# A helical minibinder against a DUF1127 domain-containing protein

The target, a DUF1127 domain-containing protein from Alphaproteobacteria: MLLSECLITYIPIIQFLIYQINKIIPTERKKMNFVYKYALNIASKYSRYRNNVSQEAELSHLSDKILQDIGVSRASIHSVIWK

The starting binder, 76 residues long: SKEEEVKLIVEIFRHAAKAMREAERVAKSGDEMSREEREREIKRIMEEAGEIVGYYIRRLLKVLEELEEEEEEEEQ

The site was a largely hydrophobic surface on the target's helices. The binder's first helix lay against target Y10, I13, F16 and L17, and against a further stretch bearing I42, A43, K45, Y46 and Y49. Its second helix shared target F16 and I42 and extended to I21, I24 and Y38.

Nothing here was measured: the structures were predicted, and every effect on binding came from the prediction model's assessment of the interface. Each mutant was made from, and compared with, the best design so far, called the reference.

## The hydrophobic middle of the interface

The first mutant combined F13→P and R58→L. Binder F13, on the first helix, had nestled among target Y10, I13, A43 and Y46, while R58, on the second, had rested on target I24. The mutant was far inferior by the score and could not be placed reliably on the target. Proline removes the aromatic ring and interrupts helical hydrogen bonding, which makes it the likelier cause, though neither edit was tested alone.

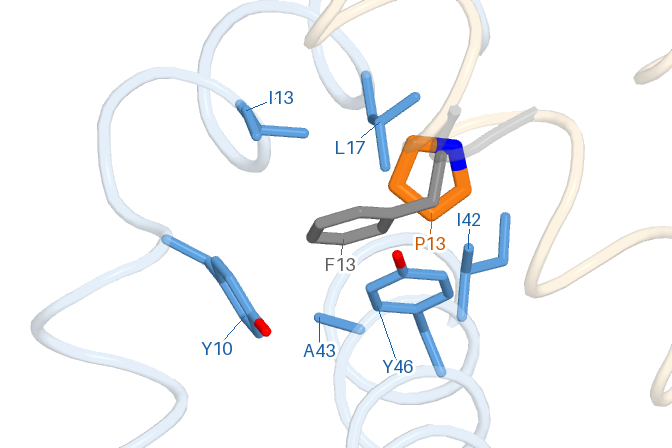
F13→P overlaid on the reference pose, with the old side chain gray, the new one orange, and target Y10, I13, A43 and Y46 among the residues in blue. Dashes in these pictures mark polar contacts in a single prediction; the text goes by what most predictions agree on, which may be fewer bonds.

Next, F13→Q changed the same residue, alongside A16→S at a binder alanine that had touched target F16. By the score, this pair was greatly inferior. No trustworthy complex emerged, plausibly because both edits put polar groups against a mostly nonpolar surface, where shedding water brings little in return.

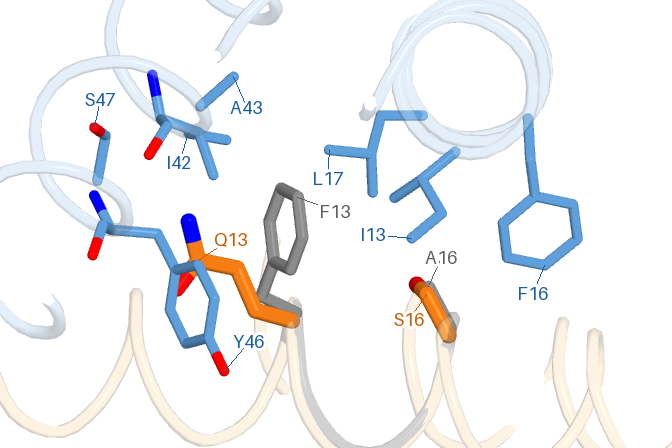
F13→Q and A16→S on the reference pose, near target I13, F16, A43 and Y46.

E5→K and A16→M altered two first-helix residues, which had respectively formed a salt bridge with target K45 and touched target F16. The score put the mutant far below the reference, and its position was uncertain. The new lysine may have repelled target K45, or methionine may have needed more room than alanine left.

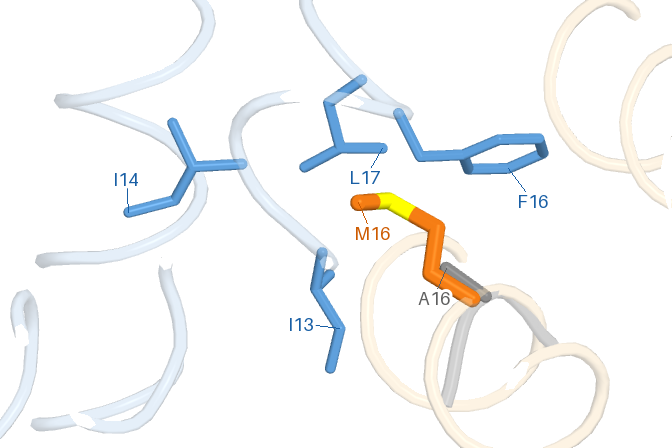
A16→M on the reference pose, beside target I13, I14, F16 and L17.

On the second helix, A49→V came with L60→N. Binder A49 had only grazed target F16, whereas L60 had lain against target Y38 and I42. This mutant proved much inferior, with no dependable placement. Exchanging leucine for a polar amide probably spoiled a hydrophobic contact, although valine's weaker preference for helices could also have mattered.

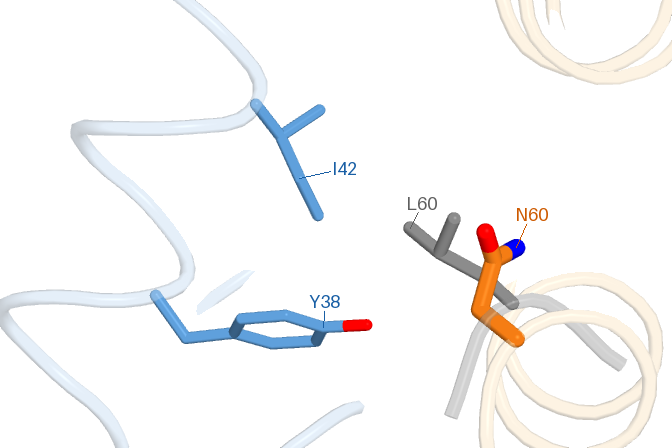
L60→N on the reference pose, facing target Y38 and I42.

I12→W and V53→F enlarged one side chain on each helix. Binder I12 had contacted target L17 and I42, and binder V53 had met target F16. The result was far inferior by the score, so the starting design remained the reference. The prediction settled on no clear arrangement, perhaps because the rings crowded a closely fitted interface.

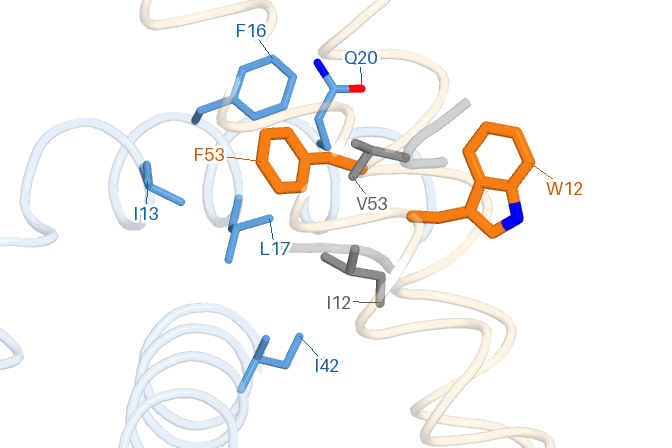
V53→F and I12→W on the reference pose, among target F16, L17, Q20 and I42.

## The ends of the interface, at target Y49 and Y38

V6→L was paired with G30→P. Binder V6 had leaned on target Y49, while G30, in a loop, had made no lasting contact. The mutant was superior by the score and became the reference. L6 kept the contact with target Y49, binder V10 gained one with target Y46, and P30 stayed out of the interface. Leucine may have suited the helix or the tyrosine ring better, and proline may have stiffened the loop, but their contributions could not be separated.

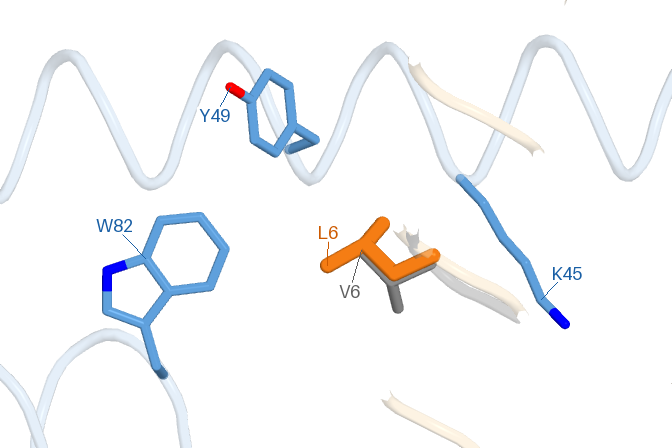
V6→L with target K45, Y49 and W82.

I52→V and L64→Q followed on the second helix. Neither old residue touched the target consistently in this reference, although L64 had met target Y38 in the starting design. By the score the pair was superior, and both edits were carried forward. Q64 lay against target Y38 and hydrogen-bonded to it, V52 made no regular contact, and binder I12 lost touch with target I42. Glutamine plausibly suited this edge because a tyrosine offers a hydroxyl as well as a ring, though V52 may have helped indirectly.

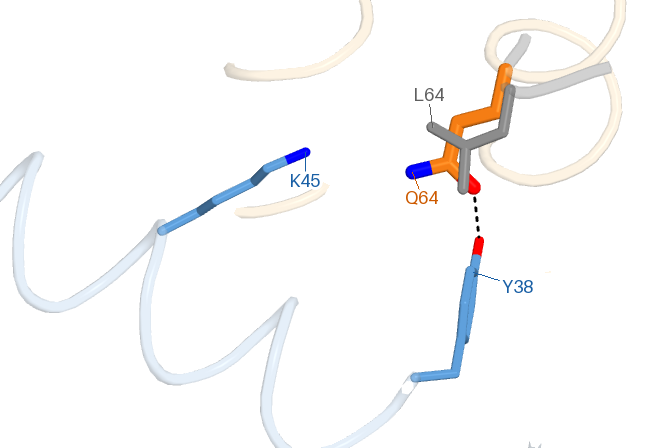
L64→Q with target Y38 and K45.

L6→F and R14→H changed two binder neighbors of target Y49: the leucine had rested against it, and the arginine had hydrogen-bonded to it. The mutant came out far inferior, and no convincing complex was predicted. Phenylalanine may have been too bulky, or histidine too short to preserve the hydrogen bond.

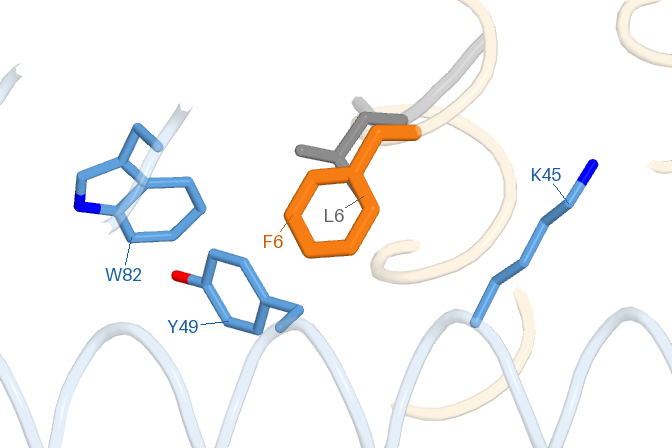
L6→F on the reference pose, near target K45, Y49 and W82.

## The target helix from P12 to I24

M20→Y and R58→F introduced two aromatic rings. Binder M20 had spanned target P12, I13 and F16, and binder R58 had met target I24. The score rated this mutant greatly inferior, and its docking was unresolved. A rigid tyrosine may have been unable to follow the surface as flexible methionine had, although the loss of R58 could also have contributed.

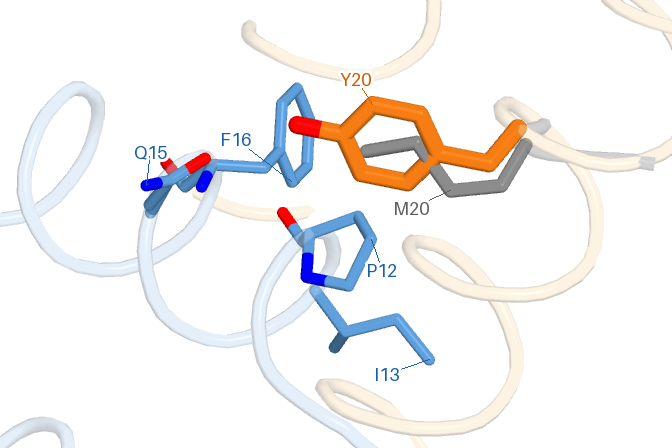
M20→Y on the reference pose, beside target P12, I13, Q15 and F16.

In the next mutant, L6→M replaced the leucine on target Y49, and I57→V shortened a side chain that had touched target I21 and I24. It was about level by the score, and the reference was retained. M6 still reached target Y49, but V57 kept only target I24. Binder A16 gained target I13, while binder L60 lost target Y38. These modest hydrophobic exchanges seemed to be tolerated, or else their effects cancelled.

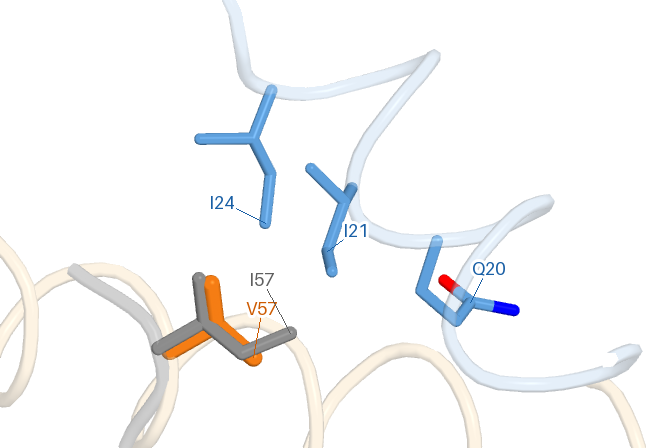
I57→V with target Q20, I21 and I24.

## The surface around target I13, F16 and Y46

F13→L and A16→I made one side chain smaller and the other larger. In the reference, binder F13 was surrounded by target Y10, I13, L17, A43 and Y46, and binder A16 faced target F16. The pair was far inferior by the score. The binder adopted a different pose, with L13 against target L17, Y38, A39 and I42, and I16 against target Y10 and I14. Since both residues stayed hydrophobic, shape apparently mattered as well.

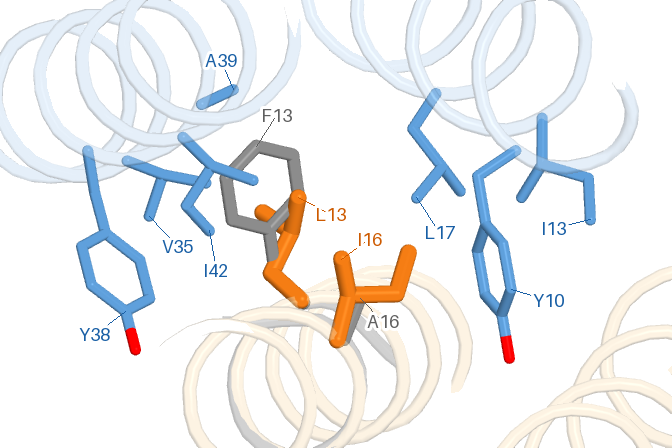
F13→L and A16→I with the old binder laid onto the new pose, near target Y10, L17, Y38, A39 and I42.

L6→I changed the branching of the residue on target Y49, while F13→Y added a hydroxyl to the ring lodged by target I13, A43 and Y46. A much inferior score resulted, with no reliable binding geometry. The hydroxyl may have lacked room or a partner in that pocket, although isoleucine could have shared the blame.

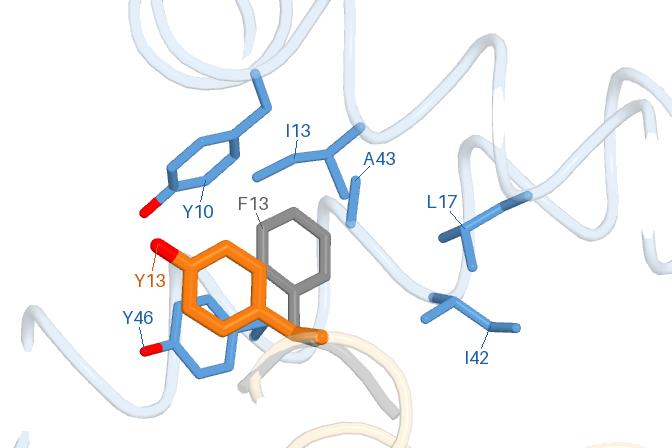
F13→Y on the reference pose, amid target Y10, I13, L17, A43 and Y46.

F13→L then recurred with A16→S, altering the same pocket residue and the alanine on target F16. Against the reference, this mutant was far inferior, and its placement was doubtful. Because serine is small, excess bulk at binder position 16 was an unlikely explanation here. The missing ring, the added polarity, or both were more plausible.

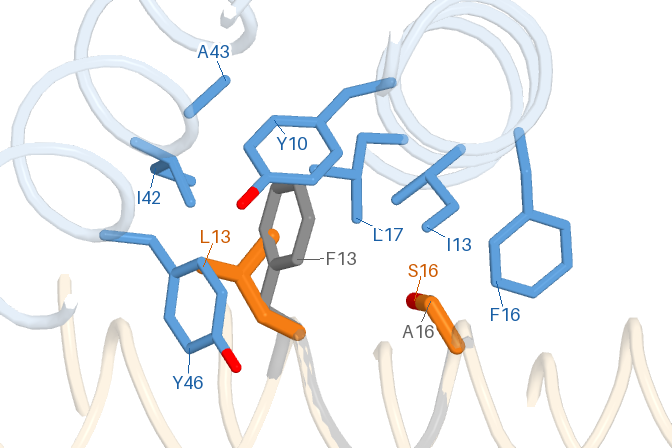
F13→L and A16→S on the reference pose, near target Y10, I13, F16 and Y46.

A16→P and A17→Y replaced adjacent binder alanines, the first in contact with target F16 and the second just brushing target I13. By the score they were greatly inferior, and the prediction yielded no well-defined complex. Proline probably distorted the first helix, and tyrosine may have obstructed its approach.

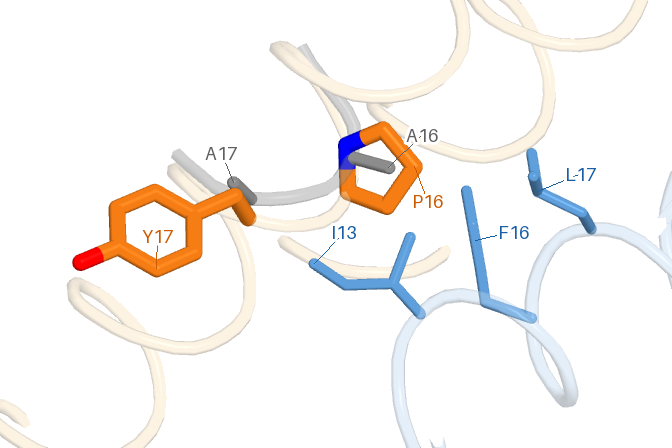
A17→Y and A16→P on the reference pose, opposite target I13, F16 and L17.

R14→D reversed a charge on the first helix, and M46→K added one on the second. Binder R14 had hydrogen-bonded to target Y49, and binder M46 had touched target F16. This mutant was superior by the score and took over as the reference. D14 lay against target Y46 and formed a hydrogen bond with it, while K46 only skimmed target F16. The short carboxylate may have been well placed to accept a bond from the tyrosine hydroxyl, but the gain belonged to the pair.

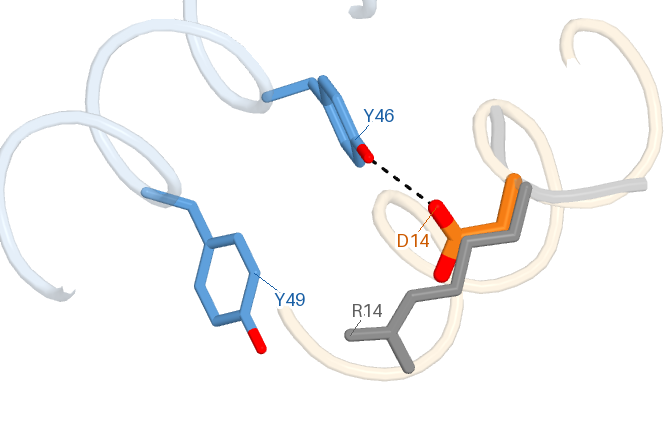
R14→D with target Y46 and Y49.

## From target F16 toward I21 and Y38

A16→Y enlarged the binder residue facing target F16, and I57→S trimmed the one on target I21 and I24. The mutant scored as far inferior. Y16 contacted target I13 and F16, but S57 scarcely reached target I21. Binder E5, F13 and Q64 gained contacts with target K45, I42 and N41, respectively. However, binder D14 lost both its hydrogen bond and its packing with target Y46, and binder A17 lost target I13. The tyrosine may have shifted the first helix while serine left a hydrophobic patch uncovered.

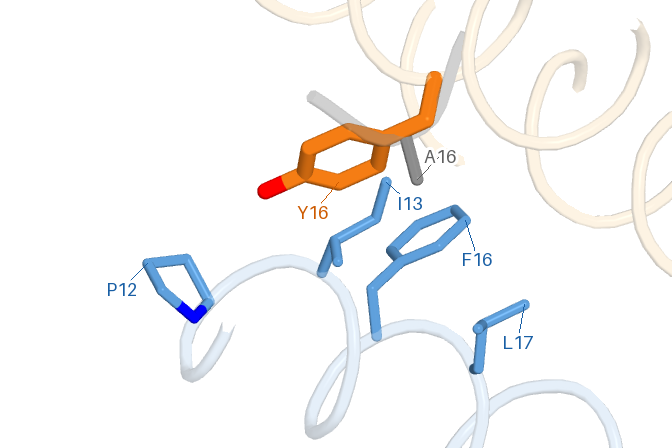
A16→Y with target P12, I13, F16 and L17.

A49→W was combined with the reversion Q64→L. Binder A49 had made glancing contact with target F16, and binder Q64 had touched and hydrogen-bonded to target Y38. By the score the mutant was much inferior, and it could not be positioned with confidence. Leucine cannot make that hydrogen bond, but earlier references had accommodated it, so crowding by tryptophan seemed the likelier cause of so large a drop.

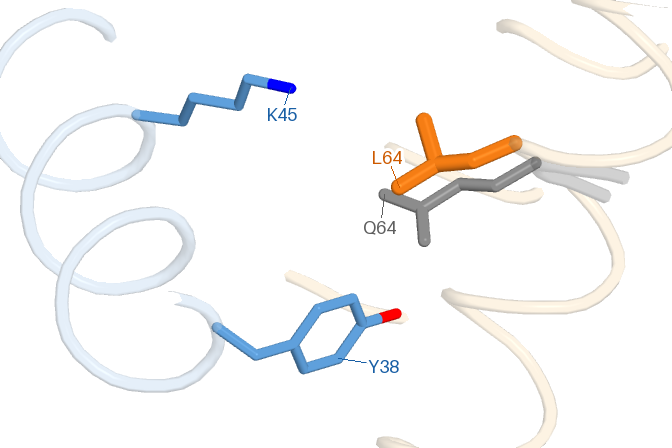
Q64→L on the reference pose, beside target Y38 and K45.

## The interface as a whole

The best design carried V6→L, R14→D, G30→P, M46→K, I52→V and L64→Q. It was far superior to the start by the score, and its interface was confidently predicted.

Its sequence: SKEEELKLIVEIFDHAAKAMREAERVAKSPDEMSREEREREIKRIKEEAGEVVGYYIRRLLKVQEELEEEEEEEEQ

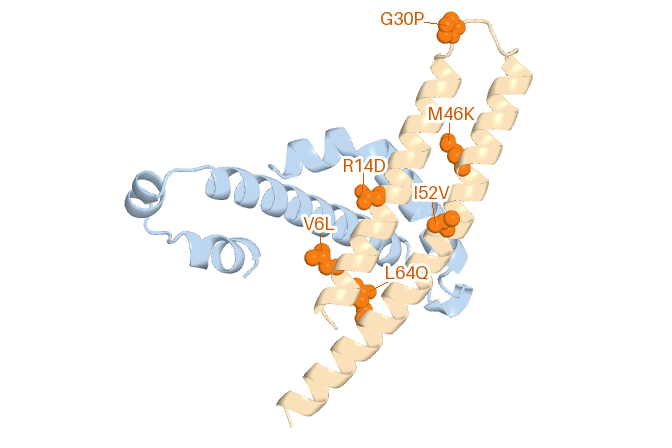
The final complex, with the target pale blue, the binder pale orange, and the side chains that differ from the start as orange spheres.

The predictions favored a closely fitted hydrophobic center. On the binder's first helix, that meant phenylalanine at position 13 among target Y10, I13, A43 and Y46, small alanines at 16 and 17, and flexible methionine at 20 over target I13 and F16. Binder I9 and V10 continued this surface toward target Y46. On the second helix, aliphatic V53, I57, L60 and L61 covered target F16, I21, I24, Y38 and I42.

Around that center, the predictions favored leucine at binder position 6 against target Y49, with methionine apparently tolerated. They also favored polar partners at the edges: binder E5 for target K45, binder D14 for target Y46, and binder Q64 for target Y38.

Because the edits came in pairs, each single-position preference remained an inference. With that limit, the predictions argued against replacing binder F13 or A16, putting proline in the first helix, making binder positions 57 or 60 polar, and adding large rings around target F16.